User: The target is the C-terminal domain of a bacterial Wzt protein, or a domain like it.

Target sequence: MASSVSKETKQSKDLKLELLYTLFCDDVRLEVGNKLSLMGVFQNIMVQQLPVSLIKFAVVNHWQGEGEYLSEVRILTPDRKLPVVVSQPTRFEIASRGFADNISFFVNVTFPSAGEYWVQTLINSNLFDEQPLTITDGRESPPMGSSDVVH

Starting binder, a 65-residue minibinder: DLEEAIIAFEIQLQKLAAEGRDEELFEAARAVLRFLYKELGEEEAIEIFSQIVSVVLEAIRERRR

Predicted starting complex, target first:
């Protein structure tokens, strides 16, 4: 289930633009007919050491609306004080009541600690949406499935 | 040169963090990344920026011990 709505801001109310979903995935391929294949969709990542560098991943925003917009995606540290990465701004246009996909690829991003990082999508330089990306230290968490295979 | 700029960025960001100037810290960090994008390819800029952020966060953590 994708969330298209975060805490309402004044500028998001004034736009003919709706975010239908934001997803994180390992890769995106453009298929024939302007269709997307999203490979390796995730919401959290369990790692065996920190700091960790993710070689490649994508943030996919799916929009409906109309108009011309400037988009930026950034990932903040859990305390929101520093960006881990900020995408280059991307201009996109949606024909009346149409759809658009923005794909932001990030390579070699280092996550210095475990926690809930904040993936923010900005439209015209204002925060439009925020989603958590959780990095979990696998050395401090039980294995997935709660198995007791350890002696 | 670029190496000297990176060291200066790290010092600047650490100072802003130590002084609790959070909005200025964020804006300065974003400006550093924009600079790196202009000087380097996207992949290299992100890699170097991530290392700068890691250094700053570790320095902040050590001061709070």
């Amino acid at each position: 289930m994708a969330s298209s709505v975060s805490k309402e801001t004044k500028q998001s109310k004034d736009l003919k633009l709706e975010l239908l979903y934001t997803l994180f995935c390992d890769d995106v391929r453009l298929e024939v007919g302007n269709k997307l294949s999203l490979m390796g969709v995730f919401q959290n990542i369990m790692v065996q050491q920190l700091p960790v560098s993710l070689i490649k991943f994508a943030v996919v925003n799916h929009w409906q609306g109309e108009g011309e917009y400037l988009s930026e995606v950034r990932i903040l540290t859990p305390d929101r004080k520093l960006p881990v990465v900020v995408s280059q701004p991307t201009r996109f246009e949606i024909a009346s009541r149409g759809f658009a996909d923005n794909i932001s690829f990030f390579v070699n991003v280092t996550f210095p600690s475990a926690g809930e990082y904040w993936v923010q999508t900005l439209i015209n330089s204002n925060l439009f949406d925020e989603q958590p990306l959780t990095i979990t230290d696998g050395r401090e968490s039980p294995p997935m499935g709660s198995s007791d295979v350890v002696h | 040169d670029l190496e000297e700029a990176i060291i200066a960025f790290e010092i600047q960001l650490q100072k802003l963090a130590a002084e609790g100037r959070d909005e200025e810290l964020f804006e300065a960090a974003r400006a550093v990344l924009r600079f790196l994008y202009k000087e380097l390819g996207e992949e290299e800029a992100i890699e170097i920026f991530s290392q700068i952020v890691s250094v700053v966060l570790e320095a902040i953590r050590e001061r709070r011990r």

Where does the binder sit?

Advisor: Its second and third helices lie against the target's strand residues E72, R74, L76, V84 to V86 and V107 to T110, and a loop containing K81, L82 and P83. Every structure and outcome here is computed, with no lab measurement behind it. Each variant is compared with the parent sequence, the best design so far.

User: Will the swap R30I let the binder engage the target more strongly?

Advisor: Yes, much more strongly, the prediction says. In helix 2, binder R30 forms a salt bridge with target E72 but sits near the like-charged R74. Isoleucine instead rests against target P83 and V86. Less repulsion and more nonpolar contact probably outweigh the lost bridge. This becomes the parent sequence.

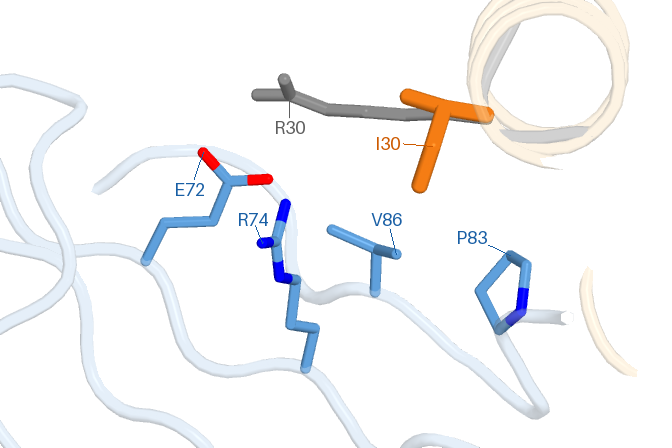
R30I near target E72, R74, P83 and V86, with the old side chain gray, the new one orange and target residues blue. In every panel, a dashed line is a polar contact in that particular model; only those that persist from model to model count as bonds in the text.

User: Is binding gained or reduced with F26L?

Advisor: Sharply reduced, as modelled. Binder F26, in helix 2, lies across target R74, L76, K81, L82 and P83. With leucine, the binder cannot be placed reliably. The broad ring may be needed to span this patch, and F26 stays.

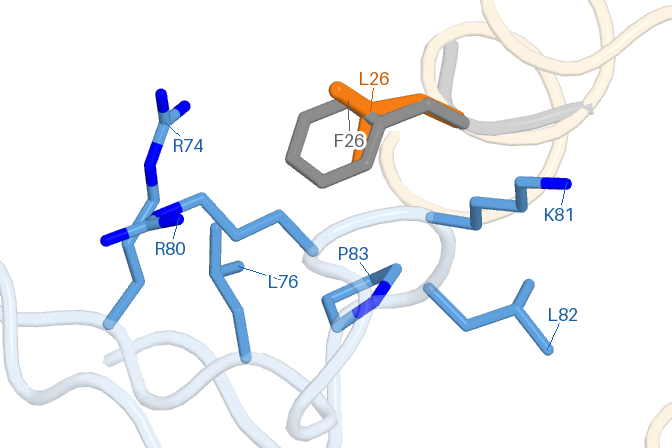
F26L laid onto the parent's pose, beside target R74, L76 and R80 to P83.

User: Is the interaction likely to be reinforced by V53L?

Advisor: Yes, it is predicted to be reinforced. Binder V53, in helix 3, only grazes target L82 and P83. The longer leucine nestles against L82 and V84, probably filling a nonpolar gap. The swap is carried forward.

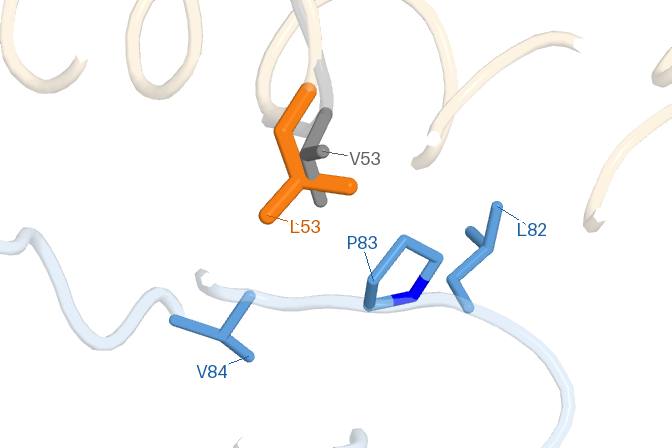
V53L beside target L82, P83 and V84.

User: Might the F49D variant be expected to bind more poorly?

Advisor: Yes, poorer binding is expected. Binder F49, in helix 3, covers target P83 and V84, whereas aspartate just brushes V84. A short, charged side chain seems ill suited to this nonpolar surface, so the swap is dropped.

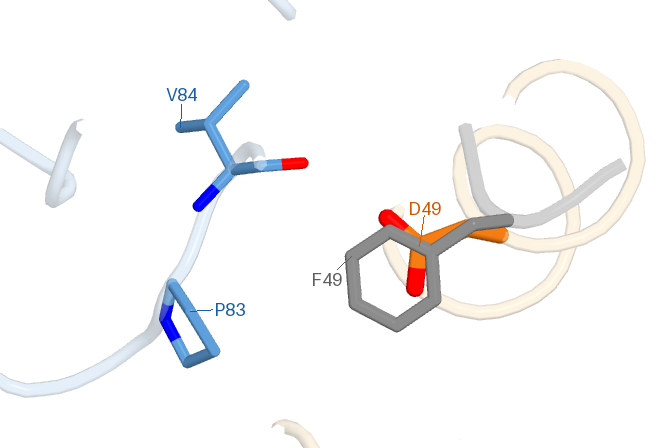
F49D beside target P83 and V84.

User: Indicate whether L33Q raises, lowers or preserves binding.

Advisor: It lowers predicted binding. Binder L33, in helix 2, touches target V85 and V86. Glutamine keeps those contacts and hydrogen-bonds to the V86 backbone, while binder I46 picks up target V107. These gains may not repay the cost of burying a polar group. L33 stays.

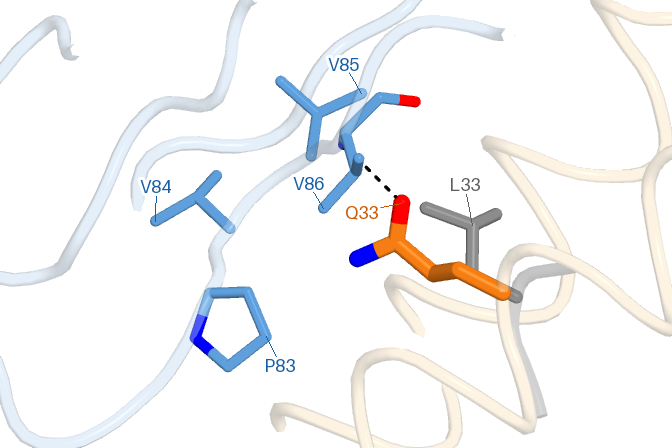
L33Q beside target P83 to V86.

User: Will Y37S give the binder a stronger hold?

Advisor: No, a weaker one is predicted. Binder Y37, in helix 2, hydrogen-bonds to the target's V86 backbone and leans on Q88. Serine, probably too short, makes no lasting contact. Binder E42 gains target Q88, but binder F49 loses V84. The parent sequence is unchanged.

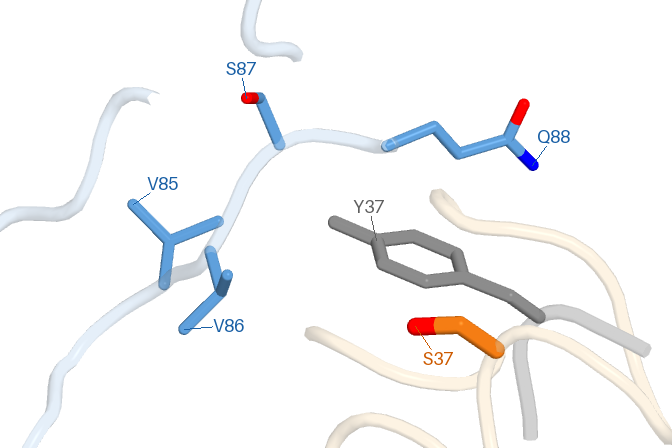
Y37S beside target V85 to Q88.

User: Is binding gained or reduced with V56I?

Advisor: Neither; computed binding is about the same. Both side chains touch target L82 from binder helix 3, and the extra methyl group finds no new partner. V56 is kept.

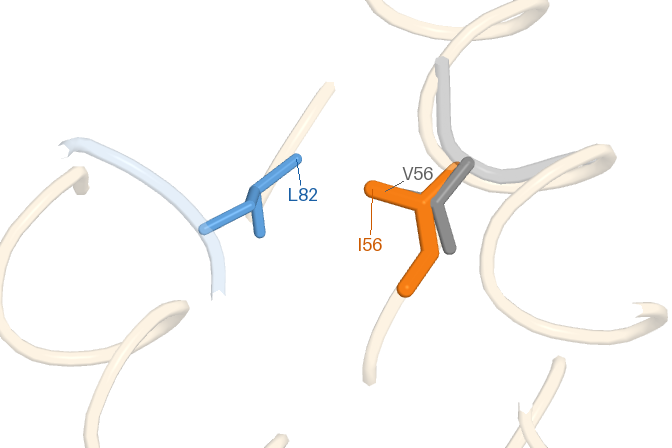
V56I beside target L82.

User: Is R34D likely to reinforce the interaction?

Advisor: No, it is predicted to undermine it. Binder R34, in helix 2, forms a salt bridge with target E72. Aspartate has no stable contact, and its shorter reach and negative charge both plausibly count against it. R34 stays.

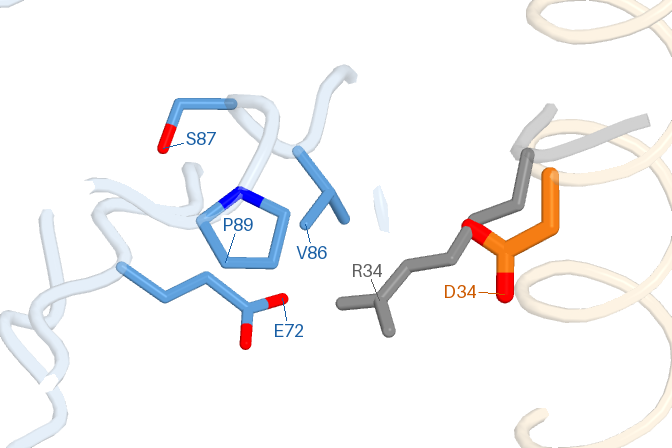
R34D near target E72, V86, S87 and P89.

User: Might the Y37F variant bind more poorly?

Advisor: Yes, far poorer binding is expected. The binder's ring still meets target Q88, but without the hydroxyl, the hydrogen bond to the V86 backbone disappears. That points to the bond as tyrosine's main contribution. Y37 is retained.

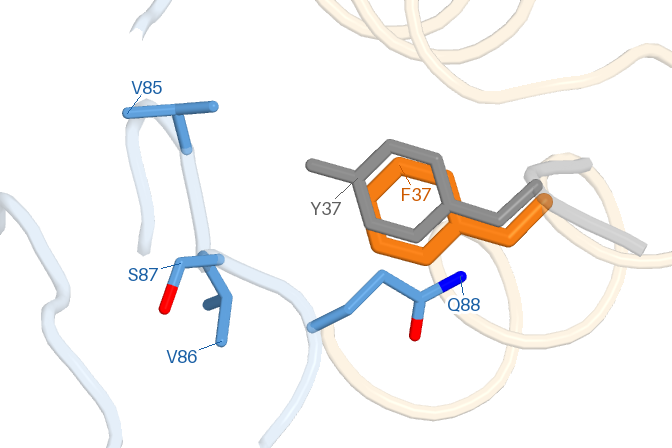
Y37F beside target V85 to Q88.

User: Does F26D raise, lower or preserve binding?

Advisor: It lowers predicted binding greatly. The binder's ring no longer covers target R74, L76 and K81 to P83, and no dependable arrangement of the complex emerges. The nearby positive charges apparently cannot make aspartate a substitute for that nonpolar cover. The swap is discarded.

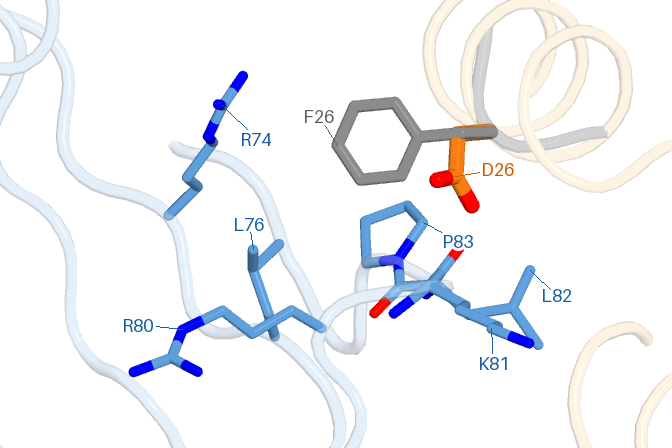
F26D laid onto the parent's pose, beside target R74, L76 and R80 to P83.

User: Will I46F let the binder engage more strongly?

Advisor: No, less strongly in the prediction. Binder I46, in helix 3, contacts target V85 and V109. Phenylalanine keeps V85 but trades V109 for F106. Binder R64 also moves away from the like-charged target K81, so the contacts don't clearly explain the loss; the rigid ring may fit awkwardly. The parent sequence stands.

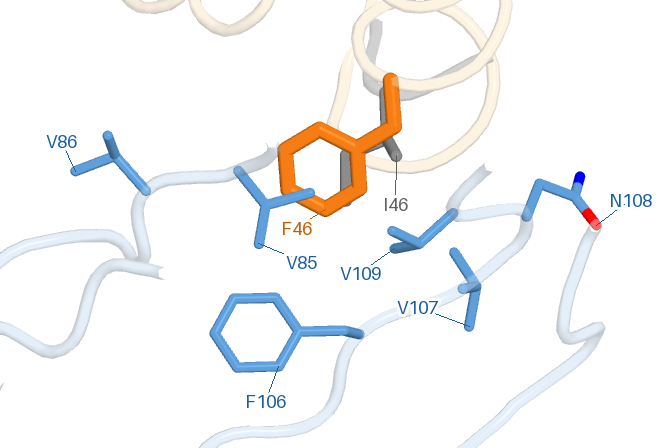
I46F beside target V85, V86 and F106 to V109.

User: Is binding gained or reduced with F49W?

Advisor: Gained, as modelled. Binder F49 touches target P83 and V84. Tryptophan gives up V84 but stays against P83 and hydrogen-bonds to its backbone. Binder L33 also gains P83, while F26 loses target K81. The indole probably helps by combining a nonpolar face with an NH donor. This is the new parent sequence.

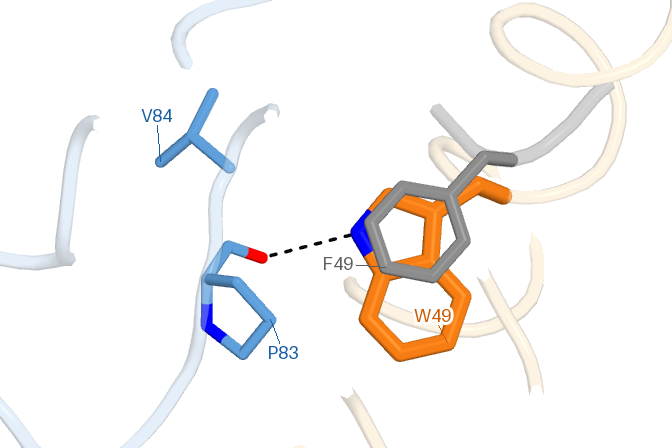
F49W beside target P83 and V84.

User: Is the interaction likely to be reinforced by L33H?

Advisor: No, the prediction has it weakened. Binder L33 now touches target P83, V85 and V86. Histidine loses P83 and bonds to the V86 backbone, while binder F26 regains target K81. As with glutamine, a hydrogen bond seems a poor exchange for leucine's nonpolar fit. L33 remains.

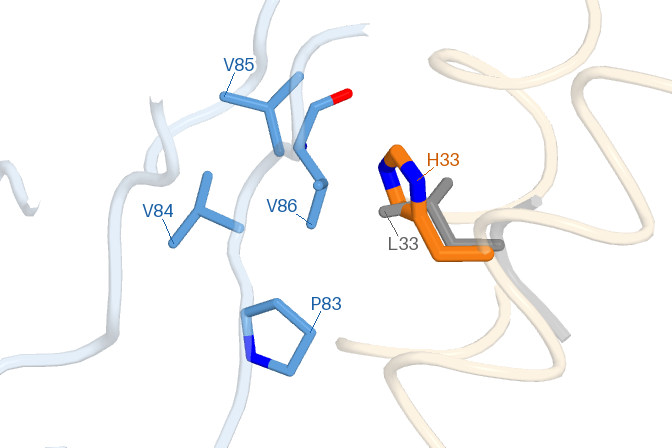
L33H beside target P83 to V86.

User: Might F26D bind more poorly in the current parent sequence?

Advisor: Yes, much poorer binding is expected here too. Binder F26 covers target R74, L76, L82 and P83, while aspartate only skims R74 and K81. The added tryptophan apparently cannot compensate, and F26 stays.

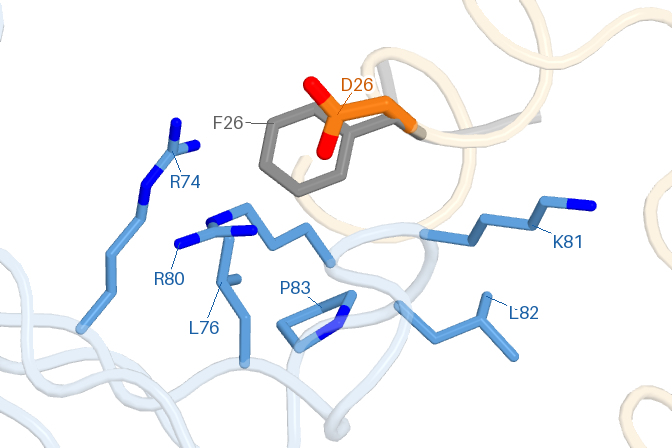
F26D beside target R74, L76 and R80 to P83.

User: Indicate whether Y37F raises, lowers or preserves binding in this parent sequence.

Advisor: It lowers predicted binding, though less steeply than before. Either binder ring now rests on target V86, but only tyrosine bonds to its backbone, which again suggests the hydroxyl matters. Y37 is kept.

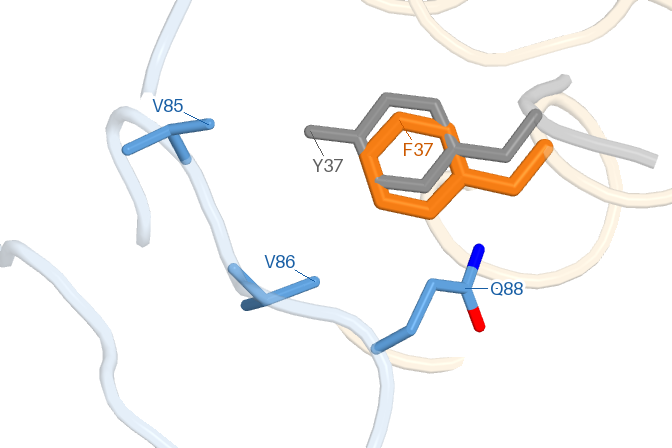
Y37F beside target V85, V86 and Q88.

User: Will I46Q let the binder engage more strongly?

Advisor: Yes, stronger engagement is predicted. Binder I46 touches target V85 and V109. Glutamine keeps V85, exchanges V109 for N108 and hydrogen-bonds to the V84 backbone. Binder E43 also gains a backbone hydrogen bond with target N108. A flexible amide may satisfy the strand's backbone in a way neither isoleucine nor phenylalanine can. The swap is carried forward.

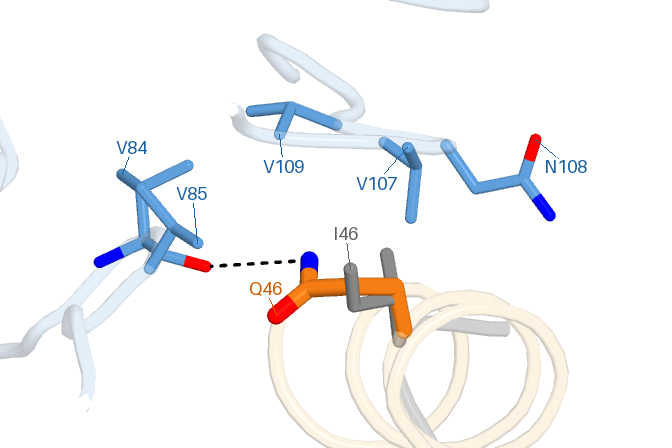
I46Q beside target V84, V85 and V107 to V109.

User: Which design comes out best overall?

Advisor: The one combining R30I, I46Q, F49W and V53L. Its interface is confidently modelled, and its predicted binding is far better than the starting binder's.

Final sequence: DLEEAIIAFEIQLQKLAAEGRDEELFEAAIAVLRFLYKELGEEEAQEIWSQILSVVLEAIRERRR

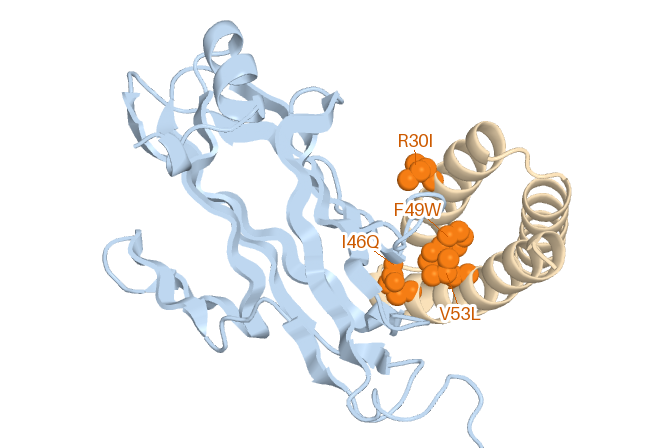
The final complex, with the target pale blue, the binder pale orange and side chains that differ from the start as orange spheres.

User: What does this target want from a binder?

Advisor: The predictions favor nonpolar cover over the target's L82 to V86 stretch. On the binder, that means phenylalanine at 26, isoleucine at 30 and leucine at 33 and 53, with valine or isoleucine serving equally at 56.

They also favor well-placed hydrogen bonds to that stretch's backbone, from binder W49 to target P83, Q46 to V84 and Y37 to V86, along with a salt bridge from binder R34 to target E72.

On the binder, they argue against leucine or aspartate at 26, arginine at 30 near target R74, aspartate at 34 or 49, phenylalanine at 46, and serine or phenylalanine at 37. Glutamine and histidine at 33 are disfavored even though each adds a hydrogen bond, so a polar group's value depends on where it sits.